# A nanobody against a bacterial nucleotidyltransferase

A proline in a loop of this bacterial nucleotidyltransferase meets four side chains of the starting nanobody, more than any other residue of the site. The effects described here come from computed structures and outcomes, so real binding may differ.

Target sequence: MNNEIKIDIPHEKIAEFCKKNHIMKLSFFGSVLREDFGPDSDIDVLVDFIPGMGPGFFGLSHMELELSDIIGRKVDLRTPNELSRYFRDEVVSSARTEYAEG

Starting nanobody: QVQLVESGGGLVQAGGSLRLSCAASGFTVSSYPMAWYRQAPGKEREWVAAIAAGDGRTKYADSVKGRFTISRDNAKNTVYLQMNSLKPEDTAVYYCYVRLDSDYWGQGTQVTVSA

Predicted structure:
């Protein structure tokens, strides 16, 4: 039930961030879900925008910084298209959903 | 080659139902969020429904919520839009859409709802 995520999660602020940014699903993946997560680890975050409503070229970097401030750790923000082809299906299937519509 | 092919449109009386299909090739539909859009004559194209990658969480425009359902069949690499309780204002060309390295749109399928 609990403790798959290795950090405290500001759920309401993340939900507000997602609604503001047309994000239909936000998920954590990578070391934050594992026992090897440490104080120097970045937070890997996967976002699904409503298709056609996501940011332009520079907007994803600004969202990454804003989300880093919300979470209090450096965030590495990814979309499914930006994941490595070798890992995409594994990451998409195993990520822990934090925010979803519906 | 990425391709999206819509089908299932037609003429239907108000209150009726249709199921649209979007057969995809060149990518795996479960790996990317996908959407349906529509465009009525003289209006801008508007978003209707979306389905997330992976677990397939869904989101709908307020105008169709409770009447339309987006779904997918990963084995057939196909996304669906089930449209129930159709109204004349649902009359439009319906487009399947995905953003990969570029924006990909289908050619659209006409839905016409008569009073």
């Amino acid at each position: 039930m609990n403790n798959e995520i290795k950090i405290d999660i500001p759920h309401e602020k993340i939900a507000e961030f997602c609604k503001k940014n047309h994000i239909m699903k936000l998920s954590f993946f990578g070391s934050v879900l594992r026992e090897d997560f440490g104080p120097d680890s970045d937070i890997d975050v996967l976002v699904d925008f409503i298709p056609g409503m996501g940011p332009g070229f520079f907007g994803l970097s600004h969202m990454e910084l804003e989300l880093s401030d919300i979470i209090g750790r450096k965030v590495d923000l990814r979309t499914p298209n930006e994941l490595s082809r070798y890992f995409r299906d594994e990451v998409v299937s195993s990520a822990r959903t934090e925010y979803a519509e519906g | 080659q990425v391709q999206l092919v819509e089908s299932g449109g037609g003429l239907v009386q108000a209150g009726g139902s249709l199921r649209l299909s979007c057969a995809a090739s060149g990518f795996t539909v479960s790996s990317y969020p996908m959407a349906w859009y529509r465009q009525a004559p003289g209006k801008e194209r508007e978003w209707v429904a979306a389905i997330a990658a992976g677990d397939g969480r869904t989101k709908y425009a307020d105008s169709v919520k409770g009447r339309f359902t987006i779904s997918r069949d990963n084995a057939k690499n196909t996304v669906y839009l089930q449209m129930n309780s159709l109204k004349p204002e649902d009359t439009a060309v319906y487009y399947c859409y995905v953003r990969l390295d570029s924006d990909y749109w289908g050619q659209g399928t006409q839905v016409t709802v008569s009073a």

Residues are numbered sequentially along each chain, not by an antibody scheme. The proline is target P51, contacted by the binder's P33, A35, Y37 and Y97. The binder's CDR2 lies against target M24, K25 and D48, while CDR1 reaches the helical residues P80, N81, R88 and D89. Each design edits the running best, initially the starting nanobody, and is compared with it.

## Design 1

Changing K to R at position 59 and R to S at position 99 is predicted to weaken binding. In CDR2, R59 keeps the lysine's salt bridge to target E101 and its packing on I50, but loses target M24. In CDR3, S99 gives up a faint touch on target G54. Either loss could matter, and neither edit is kept.

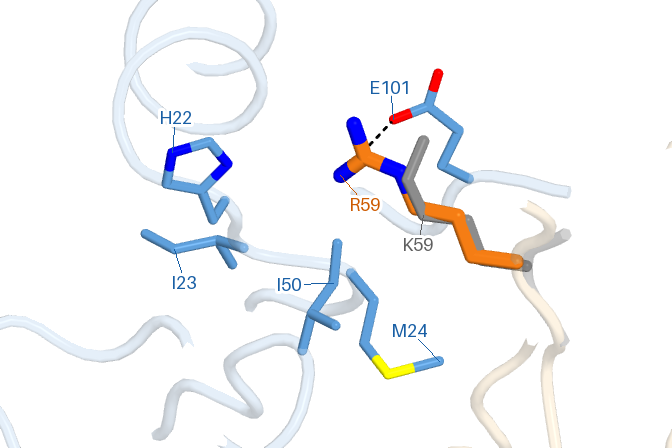
K to R at position 59 near target M24, I50 and E101, with the old side chain gray, the new one orange and target residues blue. The close-ups each come from a single predicted structure, whose polar contacts are dashed; the text counts only contacts that most of the models share.

## Design 2

With D to L at position 55 and R to L at position 57, predicted binding weakens sharply, and the binder has no reliable placement. In CDR2, D55 forms a salt bridge with target K25, and R57 rests against target A100. Leucine cannot pair with a charge, so losing that bridge is a plausible cause.

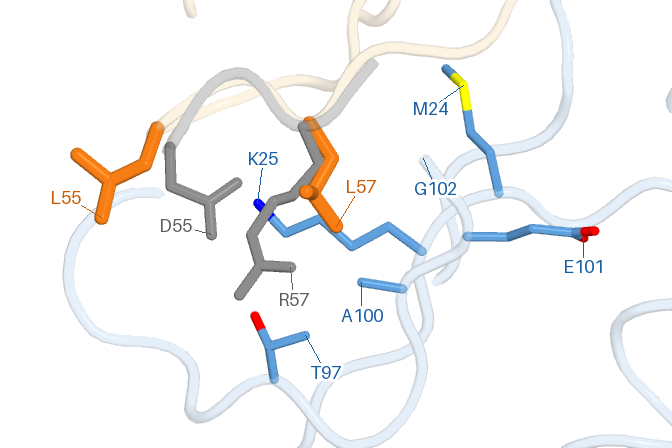
D to L at position 55 and R to L at position 57, near target K25 and A100.

## Design 3

Three edits, S to P at position 31, M to Y at position 34 and R to H at position 57, are predicted to weaken binding. Proline lacks the hydroxyl with which CDR1's S31 hydrogen-bonds to target D89. M34 only grazes target P51, and histidine shortens the side chain that meets target A100. The new pose is uncertain, leaving the cause open.

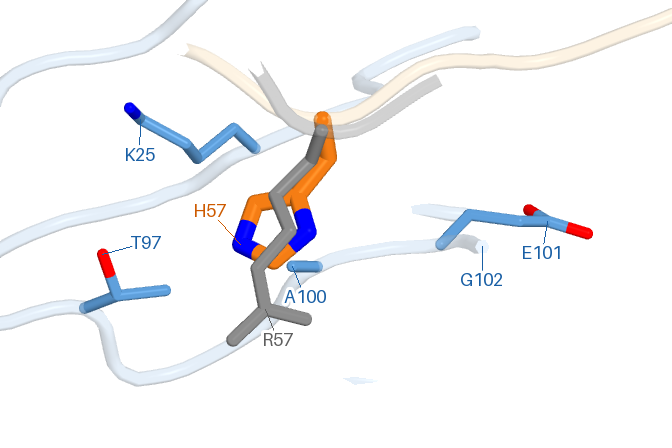
R to H at position 57, near target T97, A100 and E101.

## Design 4

Editing S to T at position 31 and P to I at position 33 is predicted to weaken binding greatly, with no dependable pose. Threonine retains a hydroxyl that could serve target D89, but adds a branch. P33 fits against target D48 and P51, and replacing its ring may disturb both that fit and the shape of CDR1.

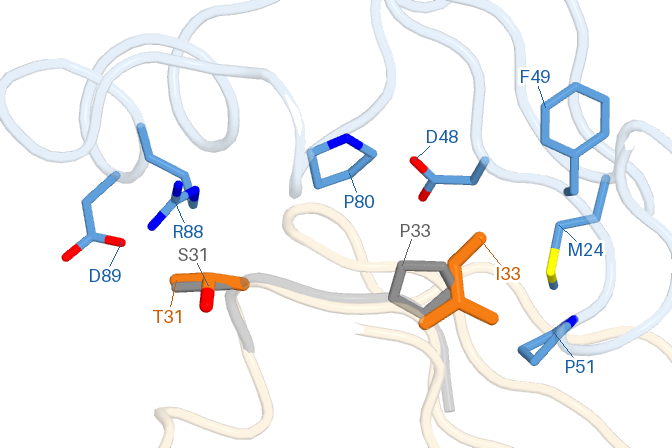
S to T at position 31 and P to I at position 33, laid onto the earlier pose near target D48, P51 and D89.

## Design 5

A large predicted loss of binding follows S to R at position 31 and Y to Q at position 97. Arginine could in principle pair with target D89, but it is far longer than serine, and target R88 is nearby. Glutamine removes the CDR3 ring that covers target P51 and G52. The binder cannot be placed reliably, so both explanations are tentative.

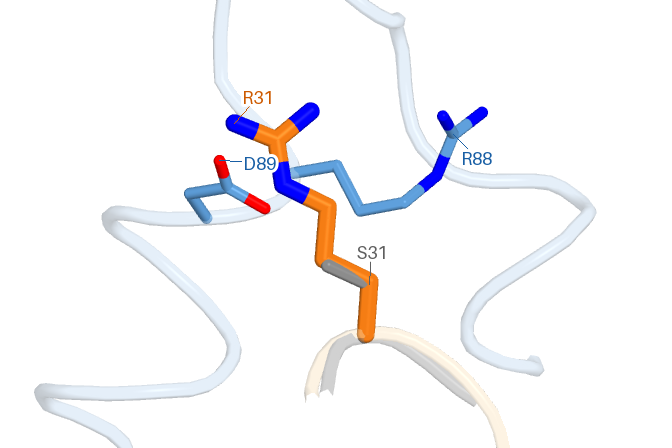
S to R at position 31, laid onto the earlier pose beside target R88 and D89.

## Design 6

Together, S to K at position 30 and S to R at position 31 are predicted to weaken binding severely. S30 only brushes target V92, while S31 bonds to D89. No trustworthy pose emerges, but two added positive charges near target R88 may be unfavorable. The starting nanobody remains the running best.

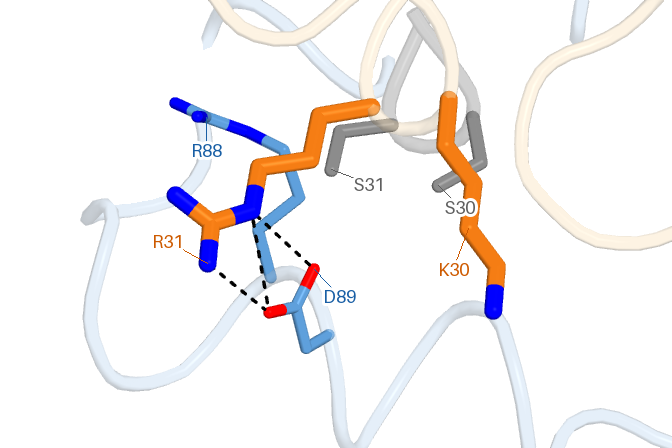
S to K at position 30 and S to R at position 31, near target R88 and D89.

## Design 7

The edits P to Y at position 33, R to V at position 57 and T to L at position 58 greatly weaken predicted binding and leave the pose unresolved. Tyrosine may be too large for proline's place against target D48 and P51. The other edits alter the contact with target A100 and a marginal approach to M24, E101 and G102, and could contribute.

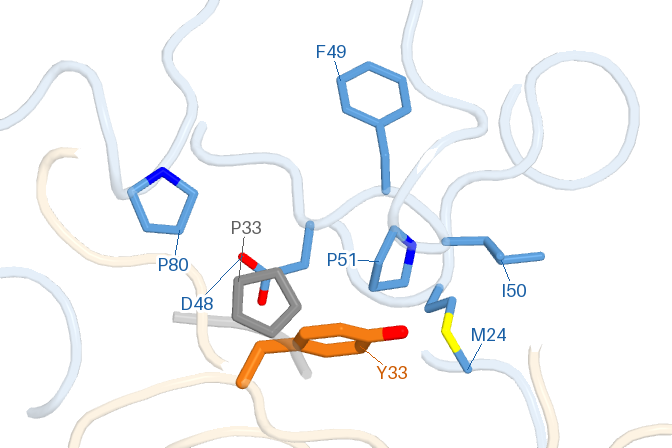
P to Y at position 33, near target D48, I50 and P51.

## Design 8

Changing A to S at position 53 and D to E at position 101 is predicted to strengthen binding. In CDR2, S53 preserves the backbone hydrogen bonds to target K25 and D48, and its small hydroxyl adds another to D48. Binder S31 also gains packing on target R88.

At position 101 in CDR3, either acid makes only glancing contact with target N81. The serine is thus the likelier contributor, although it is not tested alone. Both edits enter the running best.

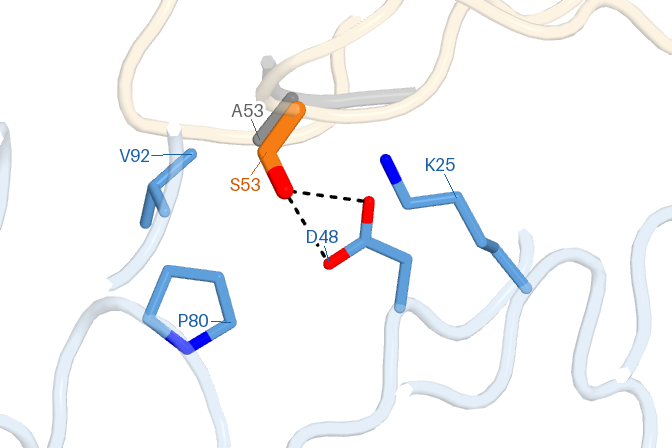
A to S at position 53, beside target K25 and D48.

## Design 9

Predicted binding falls steeply with S to F at position 53 and T to A at position 58, and the placement becomes unreliable. Phenylalanine removes the hydroxyl bond to target D48 and may crowd the backbone bonds to K25 and D48. Binder T58 has little target contact to lose.

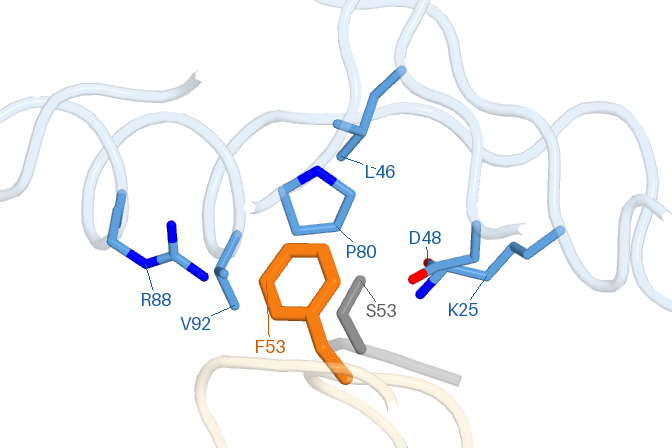
S to F at position 53, near target K25, L46 and D48.

## Design 10

Combining M to L at position 34 with K to N at position 59 is predicted to weaken binding greatly, without a credible pose. Short, polar asparagine probably cannot reproduce lysine's contacts with target M24, I50 and E101. Binder M34 hardly meets the target, but it usually faces a nanobody's core, so its replacement could act indirectly.

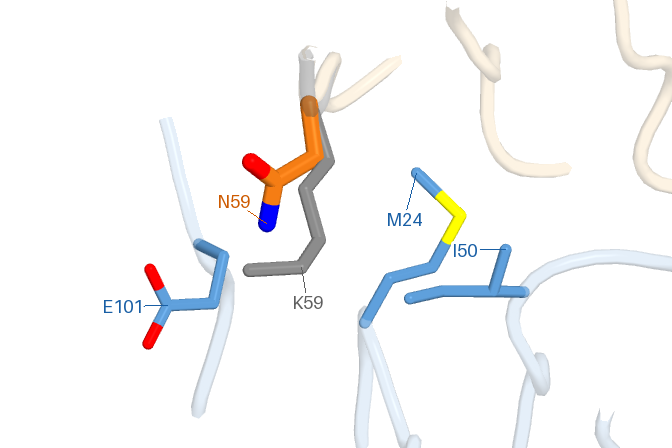
K to N at position 59, laid onto the earlier pose near target M24, I50 and E101.

## Design 11

G to D at position 56 and T to R at position 58 are together predicted to weaken binding. Neither residue at 56 holds a steady target contact, and R58 skims target M24, E101 and G102 just as threonine does. The contacts do not explain the decline.

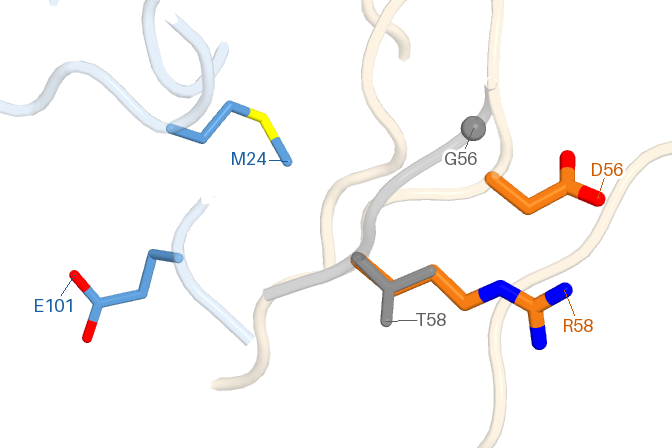
G to D at position 56 and T to R at position 58, near target M24 and E101.

## Design 12

Editing A to G at position 52 and S to A at position 53 is predicted to weaken binding sharply, leaving the pose in doubt. Alanine at 53 gives up the hydroxyl bond to target D48, but the starting nanobody also has it and docks. Suspicion therefore falls on glycine, which removes the methyl group against target M24 and K25 and may loosen CDR2.

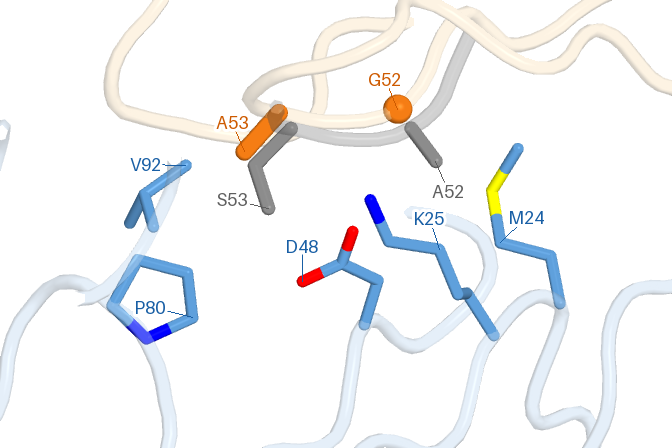
A to G at position 52 and S to A at position 53, near target M24, K25 and D48.

## Design 13

With Y to H at position 32 and Y to F at position 97, binding is predicted to strengthen. In CDR1, H32 still packs against target P80, N81 and R88, though tyrosine's hydrogen bond to R88 disappears. F97 keeps a ring over target P51 and G52.

Binder R99 now rests on target G52, while binder L100 loses its backbone bond to N81. The smaller rings may let the surfaces settle better, but the contacts do not clearly account for the gain. Both edits are carried forward.

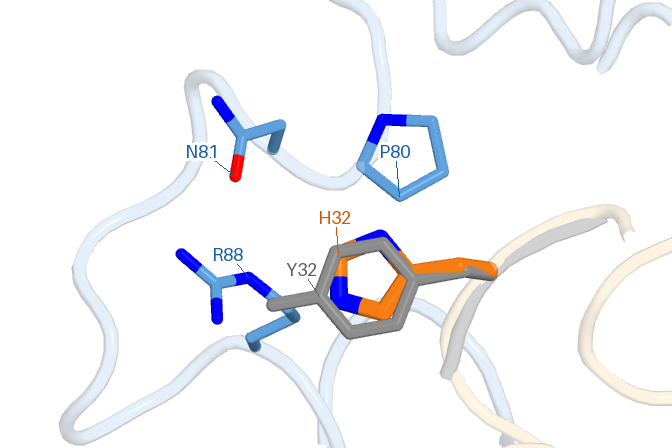
Y to H at position 32, beside target P80, N81 and R88.

## Design 14

A to Y at position 35 and A to F at position 50 bring a large predicted weakening of binding and no reliable pose. These CDR1 and CDR2 alanines touch target P51 and M24, respectively. Where a methyl group already reaches the target, an aromatic ring probably has too little room.

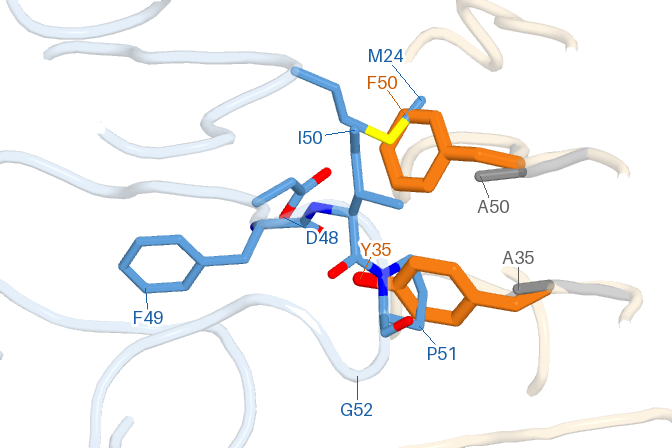
A to Y at position 35 and A to F at position 50, laid onto the earlier pose near target M24 and P51.

## Design 15

Changing S to D at position 53 and G to P at position 54 is predicted to weaken binding severely. Aspartate replaces a hydrogen-bond donor to target D48 with a like charge. G54 only grazes target K25 and V92, but proline could distort the CDR2 turn. With the pose uncertain, either may be responsible.

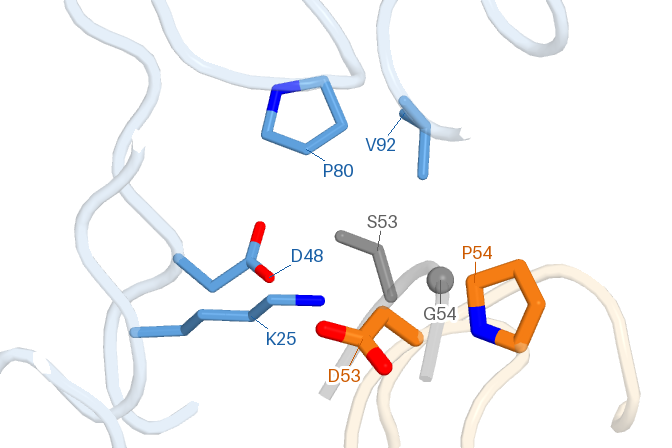
S to D at position 53 and G to P at position 54, near target K25, D48 and V92.

## Design 16

The combination of P to I at position 33, S to W at position 53 and G to L at position 54 greatly weakens predicted binding. No dependable placement is found. All three add bulk, and both P33 and S53 contact target D48, so crowding there is a reasonable inference.

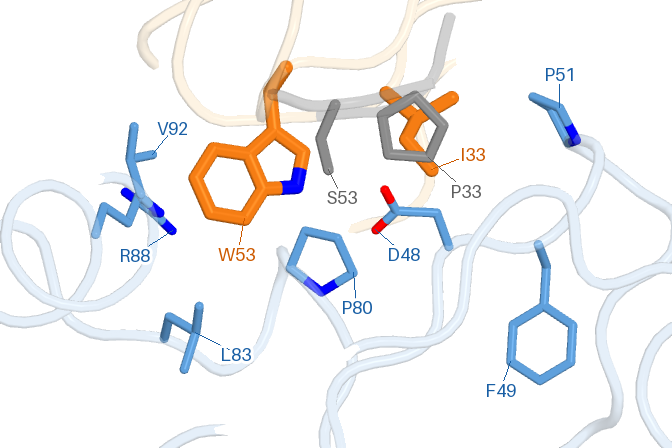
P to I at position 33 and S to W at position 53, near target D48, P51 and P80.

## Design 17

P to S at position 33 and S to I at position 53 are predicted to weaken binding greatly, with the pose unresolved. Serine is small but lacks the ring that meets target P51. Isoleucine is branched and has no hydroxyl for target D48. Either change could spoil a close fit.

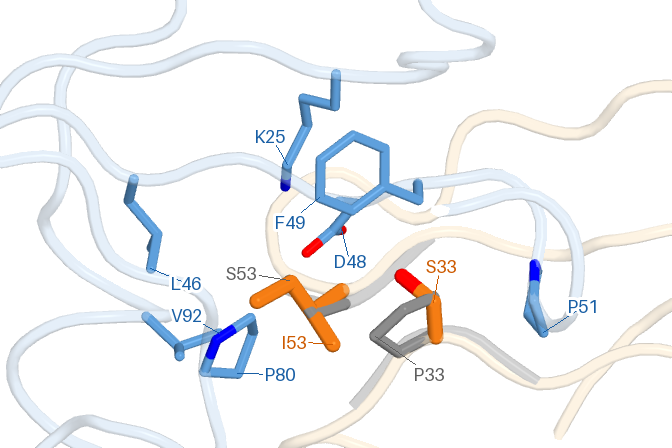
P to S at position 33 and S to I at position 53, laid onto the earlier pose near target K25, D48 and P51.

## Design 18

Editing A to S at position 52, R to S at position 57 and K to L at position 59 is predicted to strengthen binding. S52 keeps the packing on target M24 and K25 and adds a hydrogen bond to K25. S57 trades firm contact with target A100 for light touches on M24, K25 and A100.

L59 loses the salt bridge to target E101 but still packs against it, M24 and I50. Compared with arginine and asparagine, this suggests that nonpolar coverage matters more here than charge. No edit is isolated, and all three are kept.

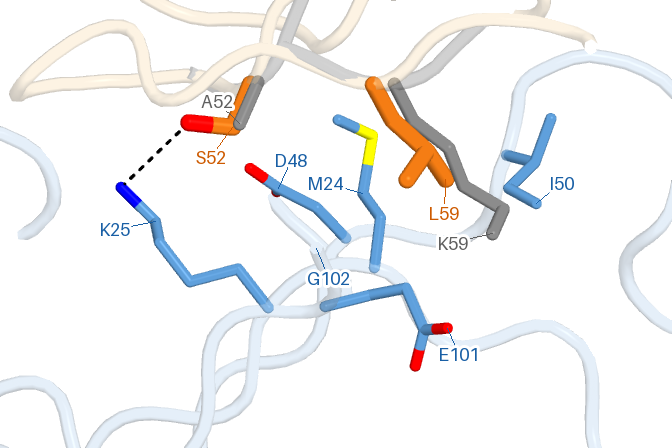
A to S at position 52 and K to L at position 59, near target M24, K25, I50 and E101.

## The overall best design

Design 18 is the overall best, with a confidently modelled interface and much stronger predicted binding than the start. It carries H32, S52, S53, S57, L59, F97 and E101.

Final nanobody: QVQLVESGGGLVQAGGSLRLSCAASGFTVSSHPMAWYRQAPGKEREWVAAISSGDGSTLYADSVKGRFTISRDNAKNTVYLQMNSLKPEDTAVYYCFVRLESDYWGQGTQVTVSA

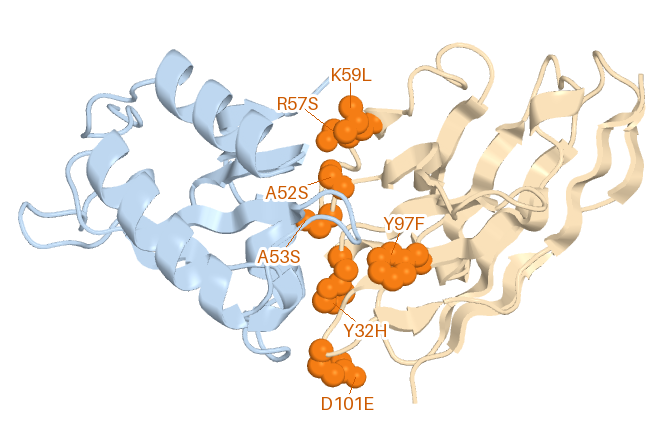
The whole final complex, with the target pale blue, the binder pale orange and side chains that differ from the start as orange spheres.

## What this target wants from a binder

The predictions favor a close fit around target P51, supplied by binder P33, a small A35, an aromatic ring at 97 and the framework Y37, which hydrogen-bonds to the target backbone. Binder W47, A50 and L59 provide nonpolar cover for target I50, M53 and M24.

At target K25 and D48, they favor small hydrogen-bonding serines at binder positions 52 and 53, with D55 supplying a salt bridge to K25. On the helical side, binder S31 bonds to target D89, and a ring at 32 packs against P80, N81 and R88.

The predictions argue against replacing binder P33 or S31, placing bulk at 35, 50 or 53, putting an acid at 53, or using glycine at 52. Since every design combines edits, these preferences remain inferences about individual positions.